Side-chain changes in a minibinder for a clostridial Se/S carrier-like domain

The target was a putative Se/S carrier protein-like domain-containing protein from Clostridia: MEKEFYVIAFESTHYAIMIEKKLKEKYNIQTIPTPREITASCGLSIKFEGEILEDIKNELIYQKSDMNLLNIYRIIRVGNKKEAEKINWR

The starting design was a 72-residue minibinder: SEELKRRFLRDYPNIFRDLVRIYKETGNEKEVYGMAYFAVGVVARFEPDVREYVEEIANFLMREIKEEVRSQ

Folding the sequences together gives this model.
Amino acid sequence: MEKEFYVIAFESTHYAIMIEKKLKEKYNIQTIPTPREITASCGLSIKFEGEILEDIKNELIYQKSDMNLLNIYRIIRVGNKKEAEKINWR
Amino acid sequence: SEELKRRFLRDYPNIFRDLVRIYKETGNEKEVYGMAYFAVGVVARFEPDVREYVEEIANFLMREIKEEVRSQ
């Protein structure tokens, strides 16, 4: 079982698809259903591993992404429980 | 499968709700269908029951989205 991973959660499906297209050109990402632990308007999220976290942050900044339309969360799985922590990505 | 369609709406209401909002704002059926198809395809990676019915569920979602907007 994965112990830790990161997701980008979105407030719009249109924005999720747009960001997914840009990120998959450069990075190893996976589009997933938004984890239940995250409150977001859009039901789709982008999963990635922590080794590219800083690269993802820098890419979102470079693209001038709207911080009101997306957030990054760390998801920690301990046994059958998941916990989500919002990450400052600016 | 009709049971799968109902389950999808029950389990992923935020997908449906967001696509209804987008269709209400844009009126662009082709674009919204593409988003529905994409979203169902994502779910299909994690739910084997959905995998063989992606197009059927996406078509169902588009019909429900159009009806929801029309009823508003």

The site took in the target's helical residues T13, H14, I17 and E20, strand residues Q30 to P33 and L44, and loop residues including E11, S12, S41, C42 and G43. The binder faced it mainly with its second and third helices. Every structure and change in binding described here came from computer prediction, with no laboratory measurement.

Each candidate was compared with the parent, the best design up to that point. Residues belong to the binder unless labelled as the target's.

Candidate 1. E31R with V42I was predicted to weaken binding sharply. In the parent, E31 grazed target H14, while V42 nestled against target T31, I32, P33 and L44. The candidate could not be placed reliably on the target, so its contacts were unknown. Charge reversal beside the histidine or crowding from isoleucine's extra carbon could have been responsible.

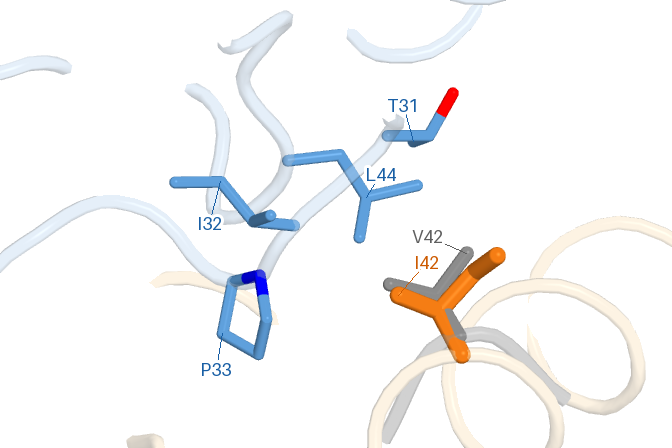
V42I near target T31, I32, P33 and L44, with the old side chain gray, the new one orange and target residues blue. Here and below, any dashes link polar atoms that lie close in one sampled model; a bond that most other predictions lack is treated as absent in the text.

Candidate 2. V42I, now paired with E67K, was predicted to weaken binding, though less severely. Again no dependable complex emerged. Since E67, in the fourth helix, had made no lasting contact with the target, suspicion fell on the shared mutation: the space around V42 may have been too snug for isoleucine.

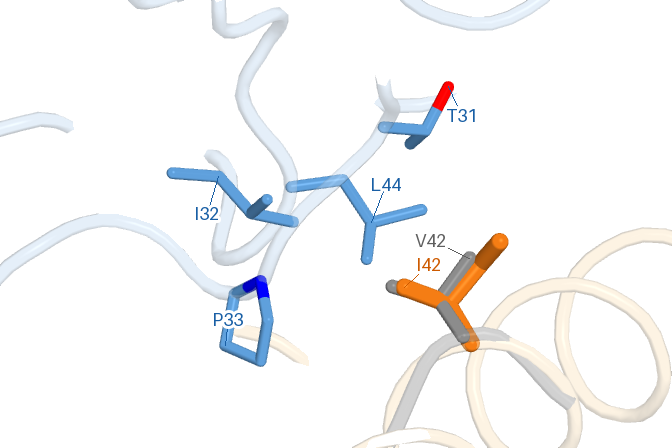
V42I beside target T31, I32, P33 and L44.

Candidate 3. F38Y and R51E together were predicted to strengthen binding. F38, in the third helix, had rested against target I17, T31 and L44. Tyrosine kept the ring against I17 and L44 and added a hydrogen bond to target T31, a good match for a greasy patch with a polar edge. Position 51 stayed clear of the target, making tyrosine the likelier contributor. Both mutations were carried forward.

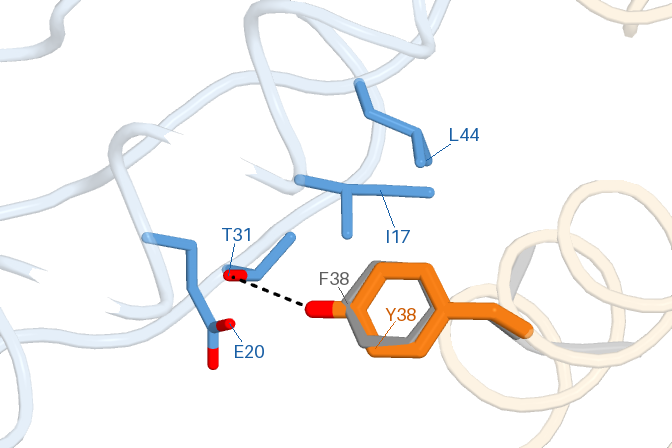
F38Y among target I17, E20, T31 and L44.

Candidate 4. For L19F with A39L, the prediction was much weaker binding. L19 had leaned on target T13 and A39 on target L44, and the candidate had no trustworthy pose. Both replacements added bulk where the surfaces already met, which may have held them apart.

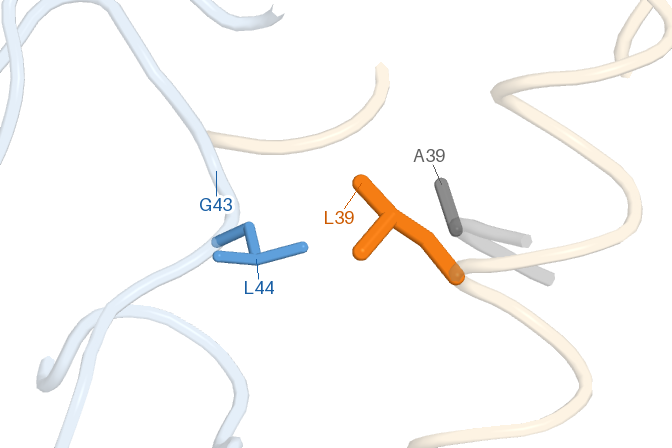
A39L next to target G43 and L44.

Candidate 5. N28D and G41K were predicted to strengthen binding, and both joined the parent. Neither position touched the target steadily, before or after, so contacts did not explain the gain. Replacing a helical glycine with lysine generally favors the helix, and might have steadied the third helix here.

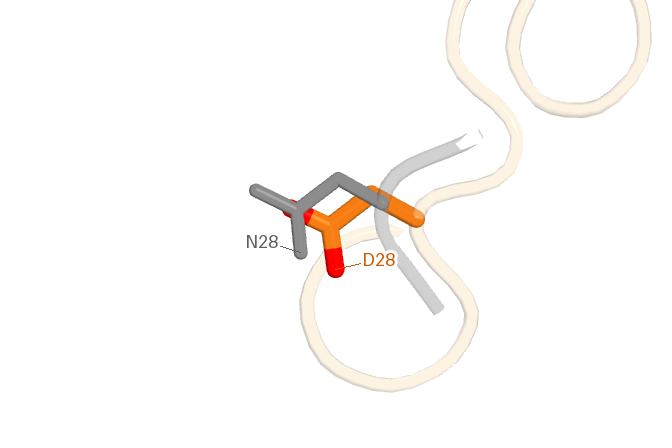
N28D, with no target residue close enough to be drawn.

Candidate 6. Combining N14Y with F46L was predicted to weaken binding greatly. N14 had hydrogen-bonded to the backbone of target A40, whereas tyrosine only skimmed the target loop from A40 to G43. F46 had covered target I32 and P33, but leucine reached only P33. The candidate thus seemed to lose a polar anchor along with some hydrophobic cover.

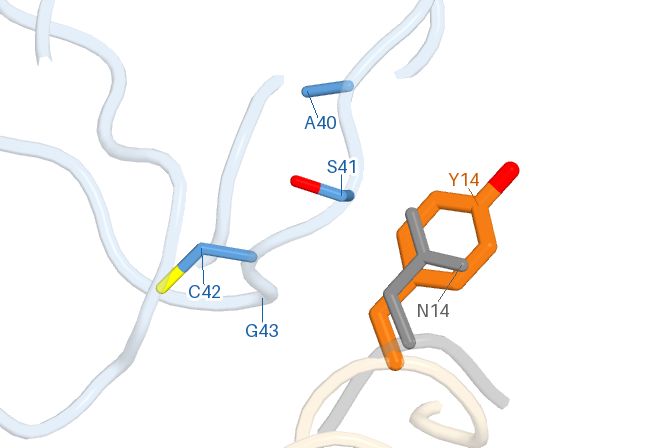
N14Y along target A40, S41, C42 and G43.

Candidate 7. I15H with R21F brought a large drop in predicted binding. I15 had lain against target G43, and R21 had brushed target E11 and S12. With no credible pose, the cause stayed uncertain. Glycine leaves room for a close nonpolar neighbor, and a polar histidine ring may have fitted there poorly.

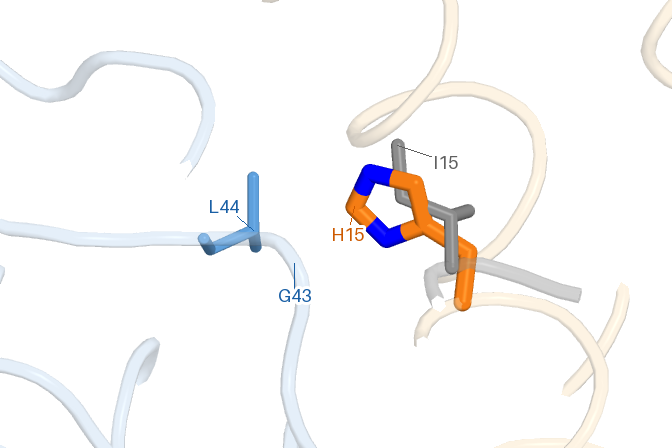
I15H near target G43 and L44.

Candidate 8. L4A and K5E, in the first helix, were predicted to strengthen binding. Neither the old nor the new residues engaged the target, yet the interface shifted. The backbone of I15 gained a hydrogen bond to that of target C42, D18 settled against the same cysteine, and N14 lost its bond to the backbone of target A40. An indirect change in how the binder sat was a plausible explanation. Both mutations were kept.

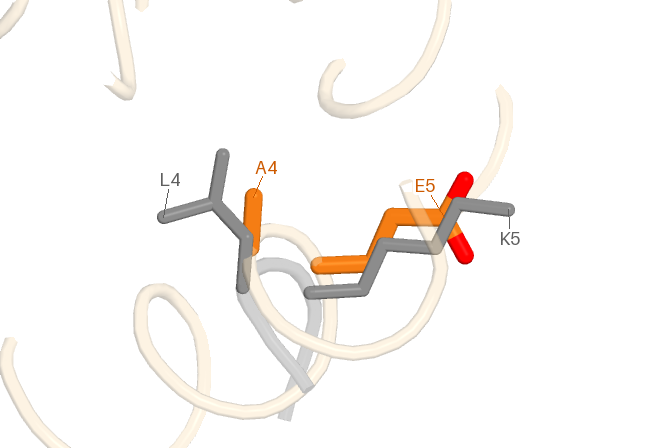
L4A and K5E, with no target residue near enough to be shown.

Candidate 9. Y38H plus R45I was predicted to weaken binding markedly. Histidine stayed on target I17 and found a hydrogen bond to target E20, but gave up tyrosine's contacts with target L44 and T31. Isoleucine could not replace the hydrogen bond from R45 to the backbone of target T31, and merely grazed target Q30. The contacts of I15 and D18 with target C42 also went. The new bond apparently fell short of covering these losses.

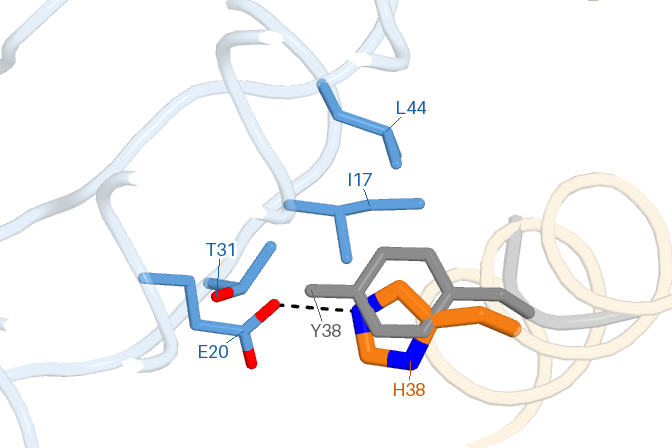
Y38H with target I17, E20, T31 and L44.

Candidate 10. R21Y, together with the reversion Y38F, was predicted to weaken binding. Position 21 lost its faint touch on target E11 and S12. Phenylalanine still lay against target I17, T31 and L44, but had no hydroxyl to bond with T31. Alongside candidate 3, this suggested that the hydroxyl was useful, although neither candidate tested it alone.

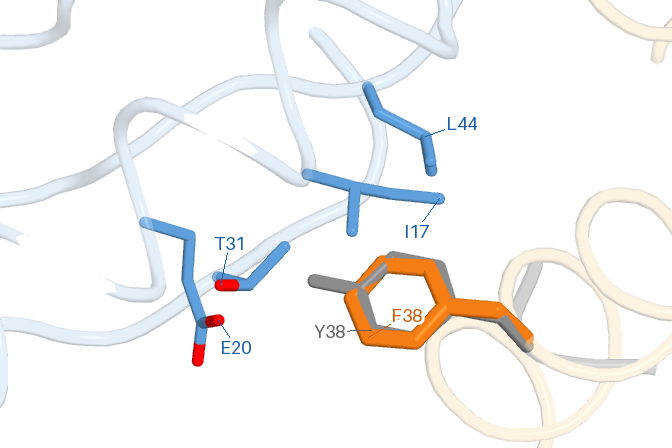
Y38F facing target I17, E20, T31 and L44.

Candidate 11. With Y12V and F46T, binding was predicted to weaken steeply. In the parent, Y12, from a loop, and F46, from the third helix, both met target P33, and F46 also reached target Q30 and I32. The candidate's placement was unreliable. Aromatic rings stack well on proline, and these short, branched replacements probably could not supply the same surface.

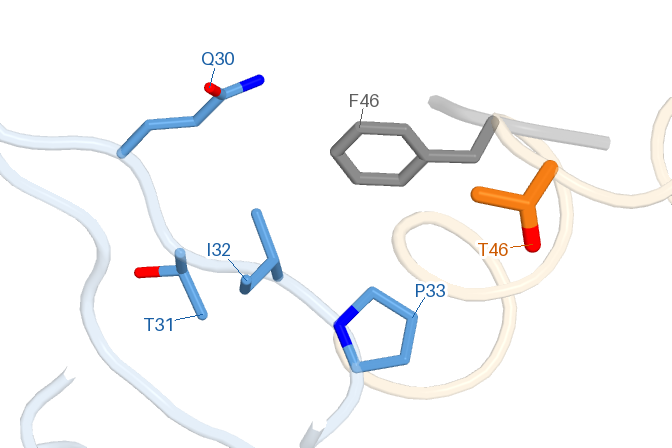
F46T beside target Q30, T31, I32 and P33.

Candidate 12. L19I and I22P, both in the second helix, were predicted to weaken binding substantially. Position 19 came away from target T13 and position 22 from target H14. Hydrogen bonds vanished too, from I15 to target C42, from D18 to the backbone of target T13, and from Y38 to target T31. Proline interrupts a helix's backbone bonding, which could explain such widespread disruption.

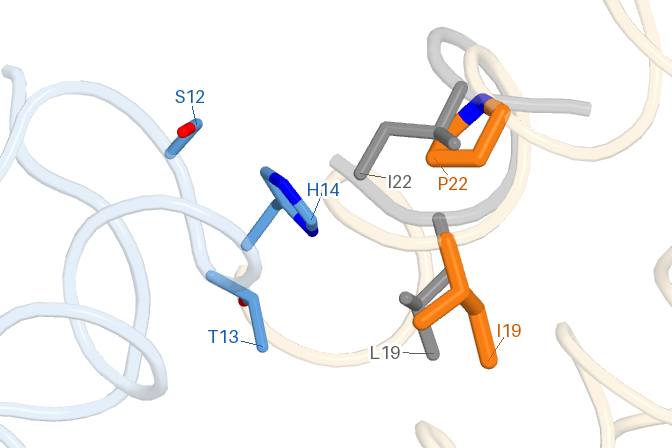
I22P and L19I near target S12, T13 and H14.

Candidate 13. Much weaker binding was predicted for D18Y with R45T. D18 had hydrogen-bonded to both the backbone and the side chain of target T13. Tyrosine kept the backbone bond and spread over target S12, T13 and C42, but lost the side-chain bond. Threonine at 45 no longer reached the target. I15, L19 and M35 also lost contacts with target C42, T13 and I17, respectively, suggesting a looser fit overall.

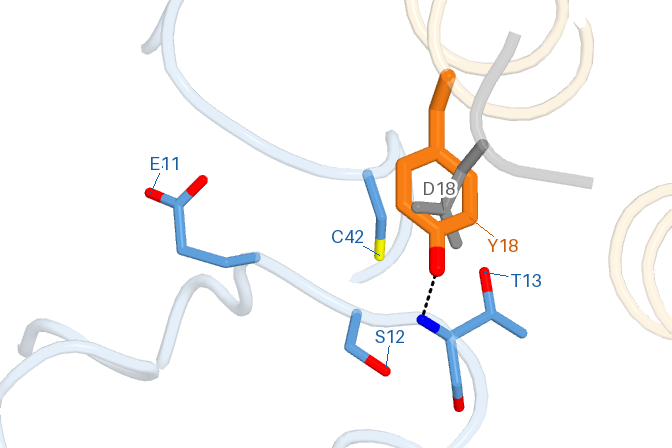
D18Y among target E11, S12, T13 and C42.

Candidate 14. Pairing L19I with Y38L was predicted to weaken binding severely, and left no convincing pose. Leucine at 38 offered neither the ring that had lain on target I17 and L44 nor the hydroxyl for target T31. Isoleucine at 19, which branches nearer the backbone than leucine, may also have met target T13 less well.

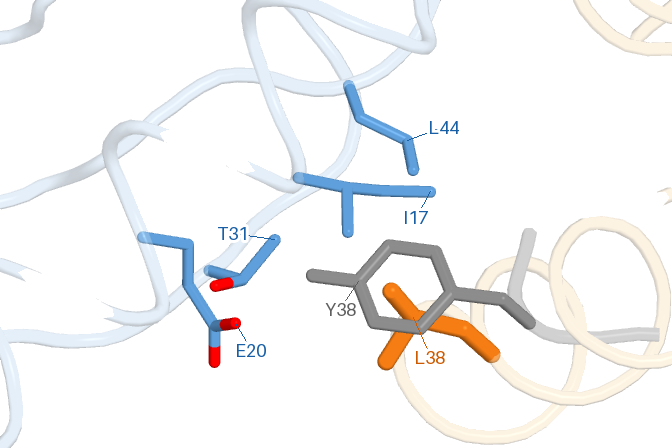
Y38L near target I17, E20, T31 and L44.

Candidate 15. N14Q with I22Q cut predicted binding sharply. In this parent, N14 hydrogen-bonded to the backbone of target S41, but the longer glutamine only brushed target S41 to G43. At 22, firm contact with target H14 gave way to a glancing approach to target S12 to H14. Keeping the amide at 14 did not preserve the bond, so reach seemed to matter too.

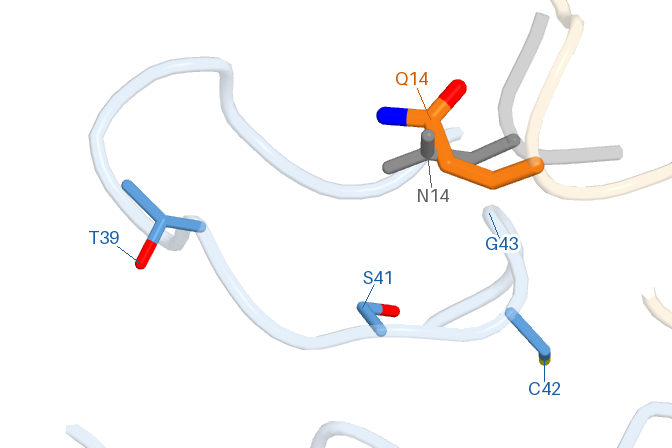
N14Q by target T39, S41, C42 and G43.

Candidate 16. A39V and F46L were predicted to weaken binding by a wide margin. Valine still touched target L44, while leucine held target P33 but lost target Q30 and I32. The hydrogen bonds from I15 to target C42 and from Y38 to target T31 disappeared. Leucine again seemed to cover too little of the strand, and valine may have nudged the helix outward.

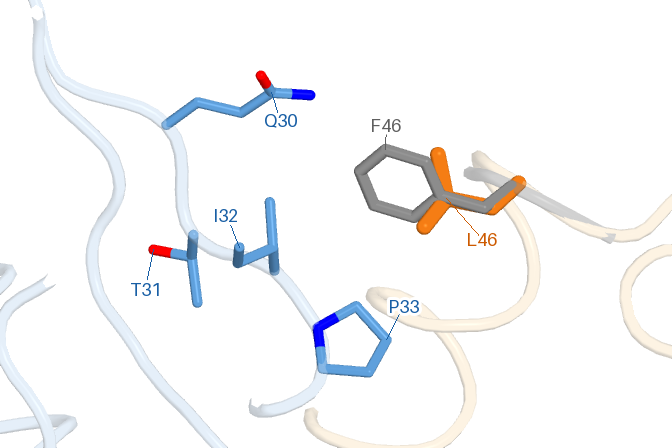
F46L alongside target Q30, T31, I32 and P33.

Candidate 17. I22V with R45L was predicted to weaken binding heavily. Valine, a carbon smaller than isoleucine, lost touch with target H14. Leucine had no polar group for the backbone of target T31 and drew away from the target. The backbone bond between I15 and target C42 was lost as well. Hydrophobic character alone appeared insufficient at either mutated position.

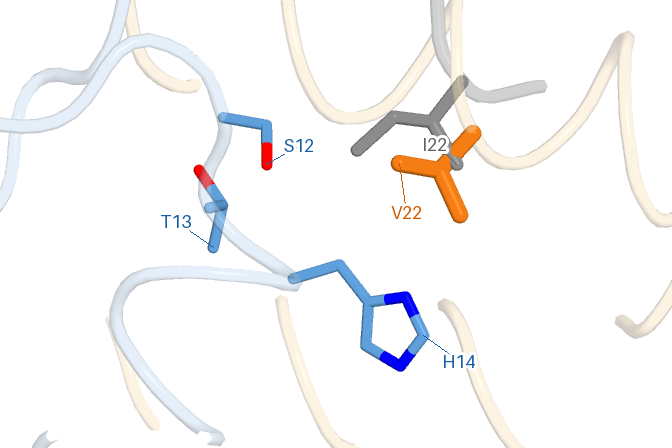
I22V near target S12, T13 and H14.

Candidate 18. Y12L and V42A led to far weaker predicted binding. The candidate had no well-defined position on the target. Leucine removed the ring that had met target P33, and alanine probably left a gap where V42 had fitted against target T31, I32 and L44.

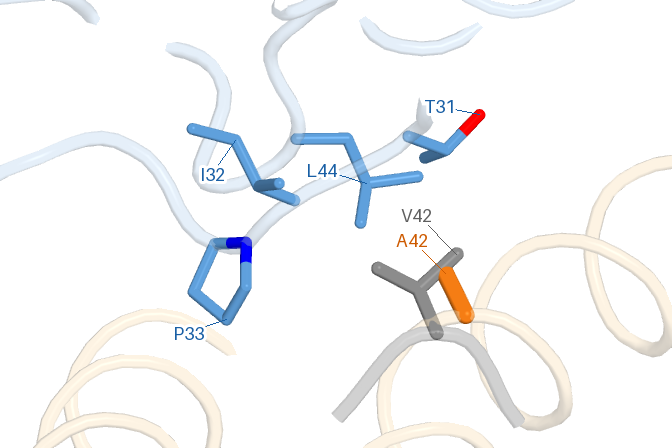
V42A with target T31, I32, P33 and L44.

Candidate 19. Y12M plus M35N was predicted to weaken binding considerably. M35 had stretched across target T13, H14 and I17, a span that short, polar asparagine was unlikely to cover. Position 12 again lost its ring beside target P33. Without a reliable complex, these remained inferences from the parent.

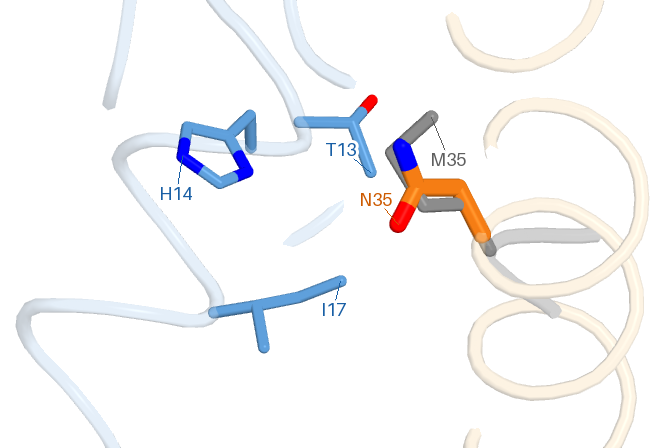
M35N facing target T13, H14 and I17.

The best design overall was candidate 8, carrying L4A, K5E, N28D, F38Y, G41K and R51E. It had a confidently modelled interface and was predicted to bind far more strongly than the starting design.

Its sequence was: SEEAERRFLRDYPNIFRDLVRIYKETGDEKEVYGMAYYAVKVVARFEPDVEEYVEEIANFLMREIKEEVRSQ

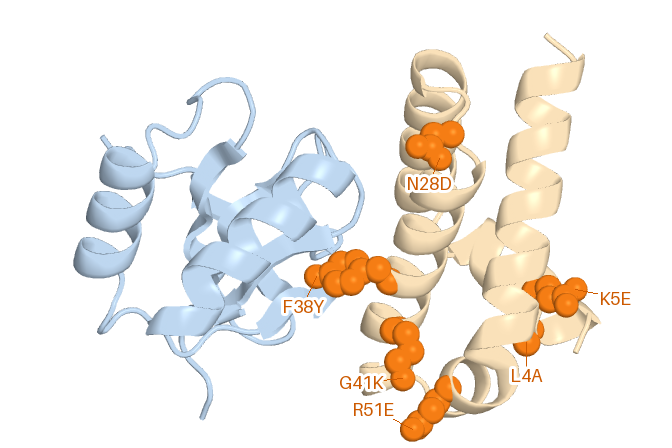
The whole final complex, with the target pale blue, the binder pale orange and side chains that differ from the start as orange spheres.

What did this target want? Because mutations came in pairs, the lesson for any one position was an inference. The predictions favored a closely fitted hydrophobic center: methionine at 35 across the target's helix, alanine at 39 against target L44, and valine at 42 against target T31, I32 and L44. Tyrosine at 38 supplied both a ring for target I17 and L44 and a hydroxyl for target T31. Aromatic rings at 12 and 46 suited target P33, while I15, L19 and I22 fitted target G43, T13 and H14, respectively.

Around that center, the predictions favored polar groups with the appropriate reach: N14 for the backbone of target S41, D18 for target T13, E31 for target H14 and R45 for the backbone of target T31. They disfavored extra bulk at 39 or 42, smaller side chains at 22, 35 or 42, loss of the aromatic rings or polar anchors, and proline in the second helix. Apart from tyrosine at 38, every retained mutation lay outside direct contact, so the predictions favored preserving the interface while exploring the scaffold behind it.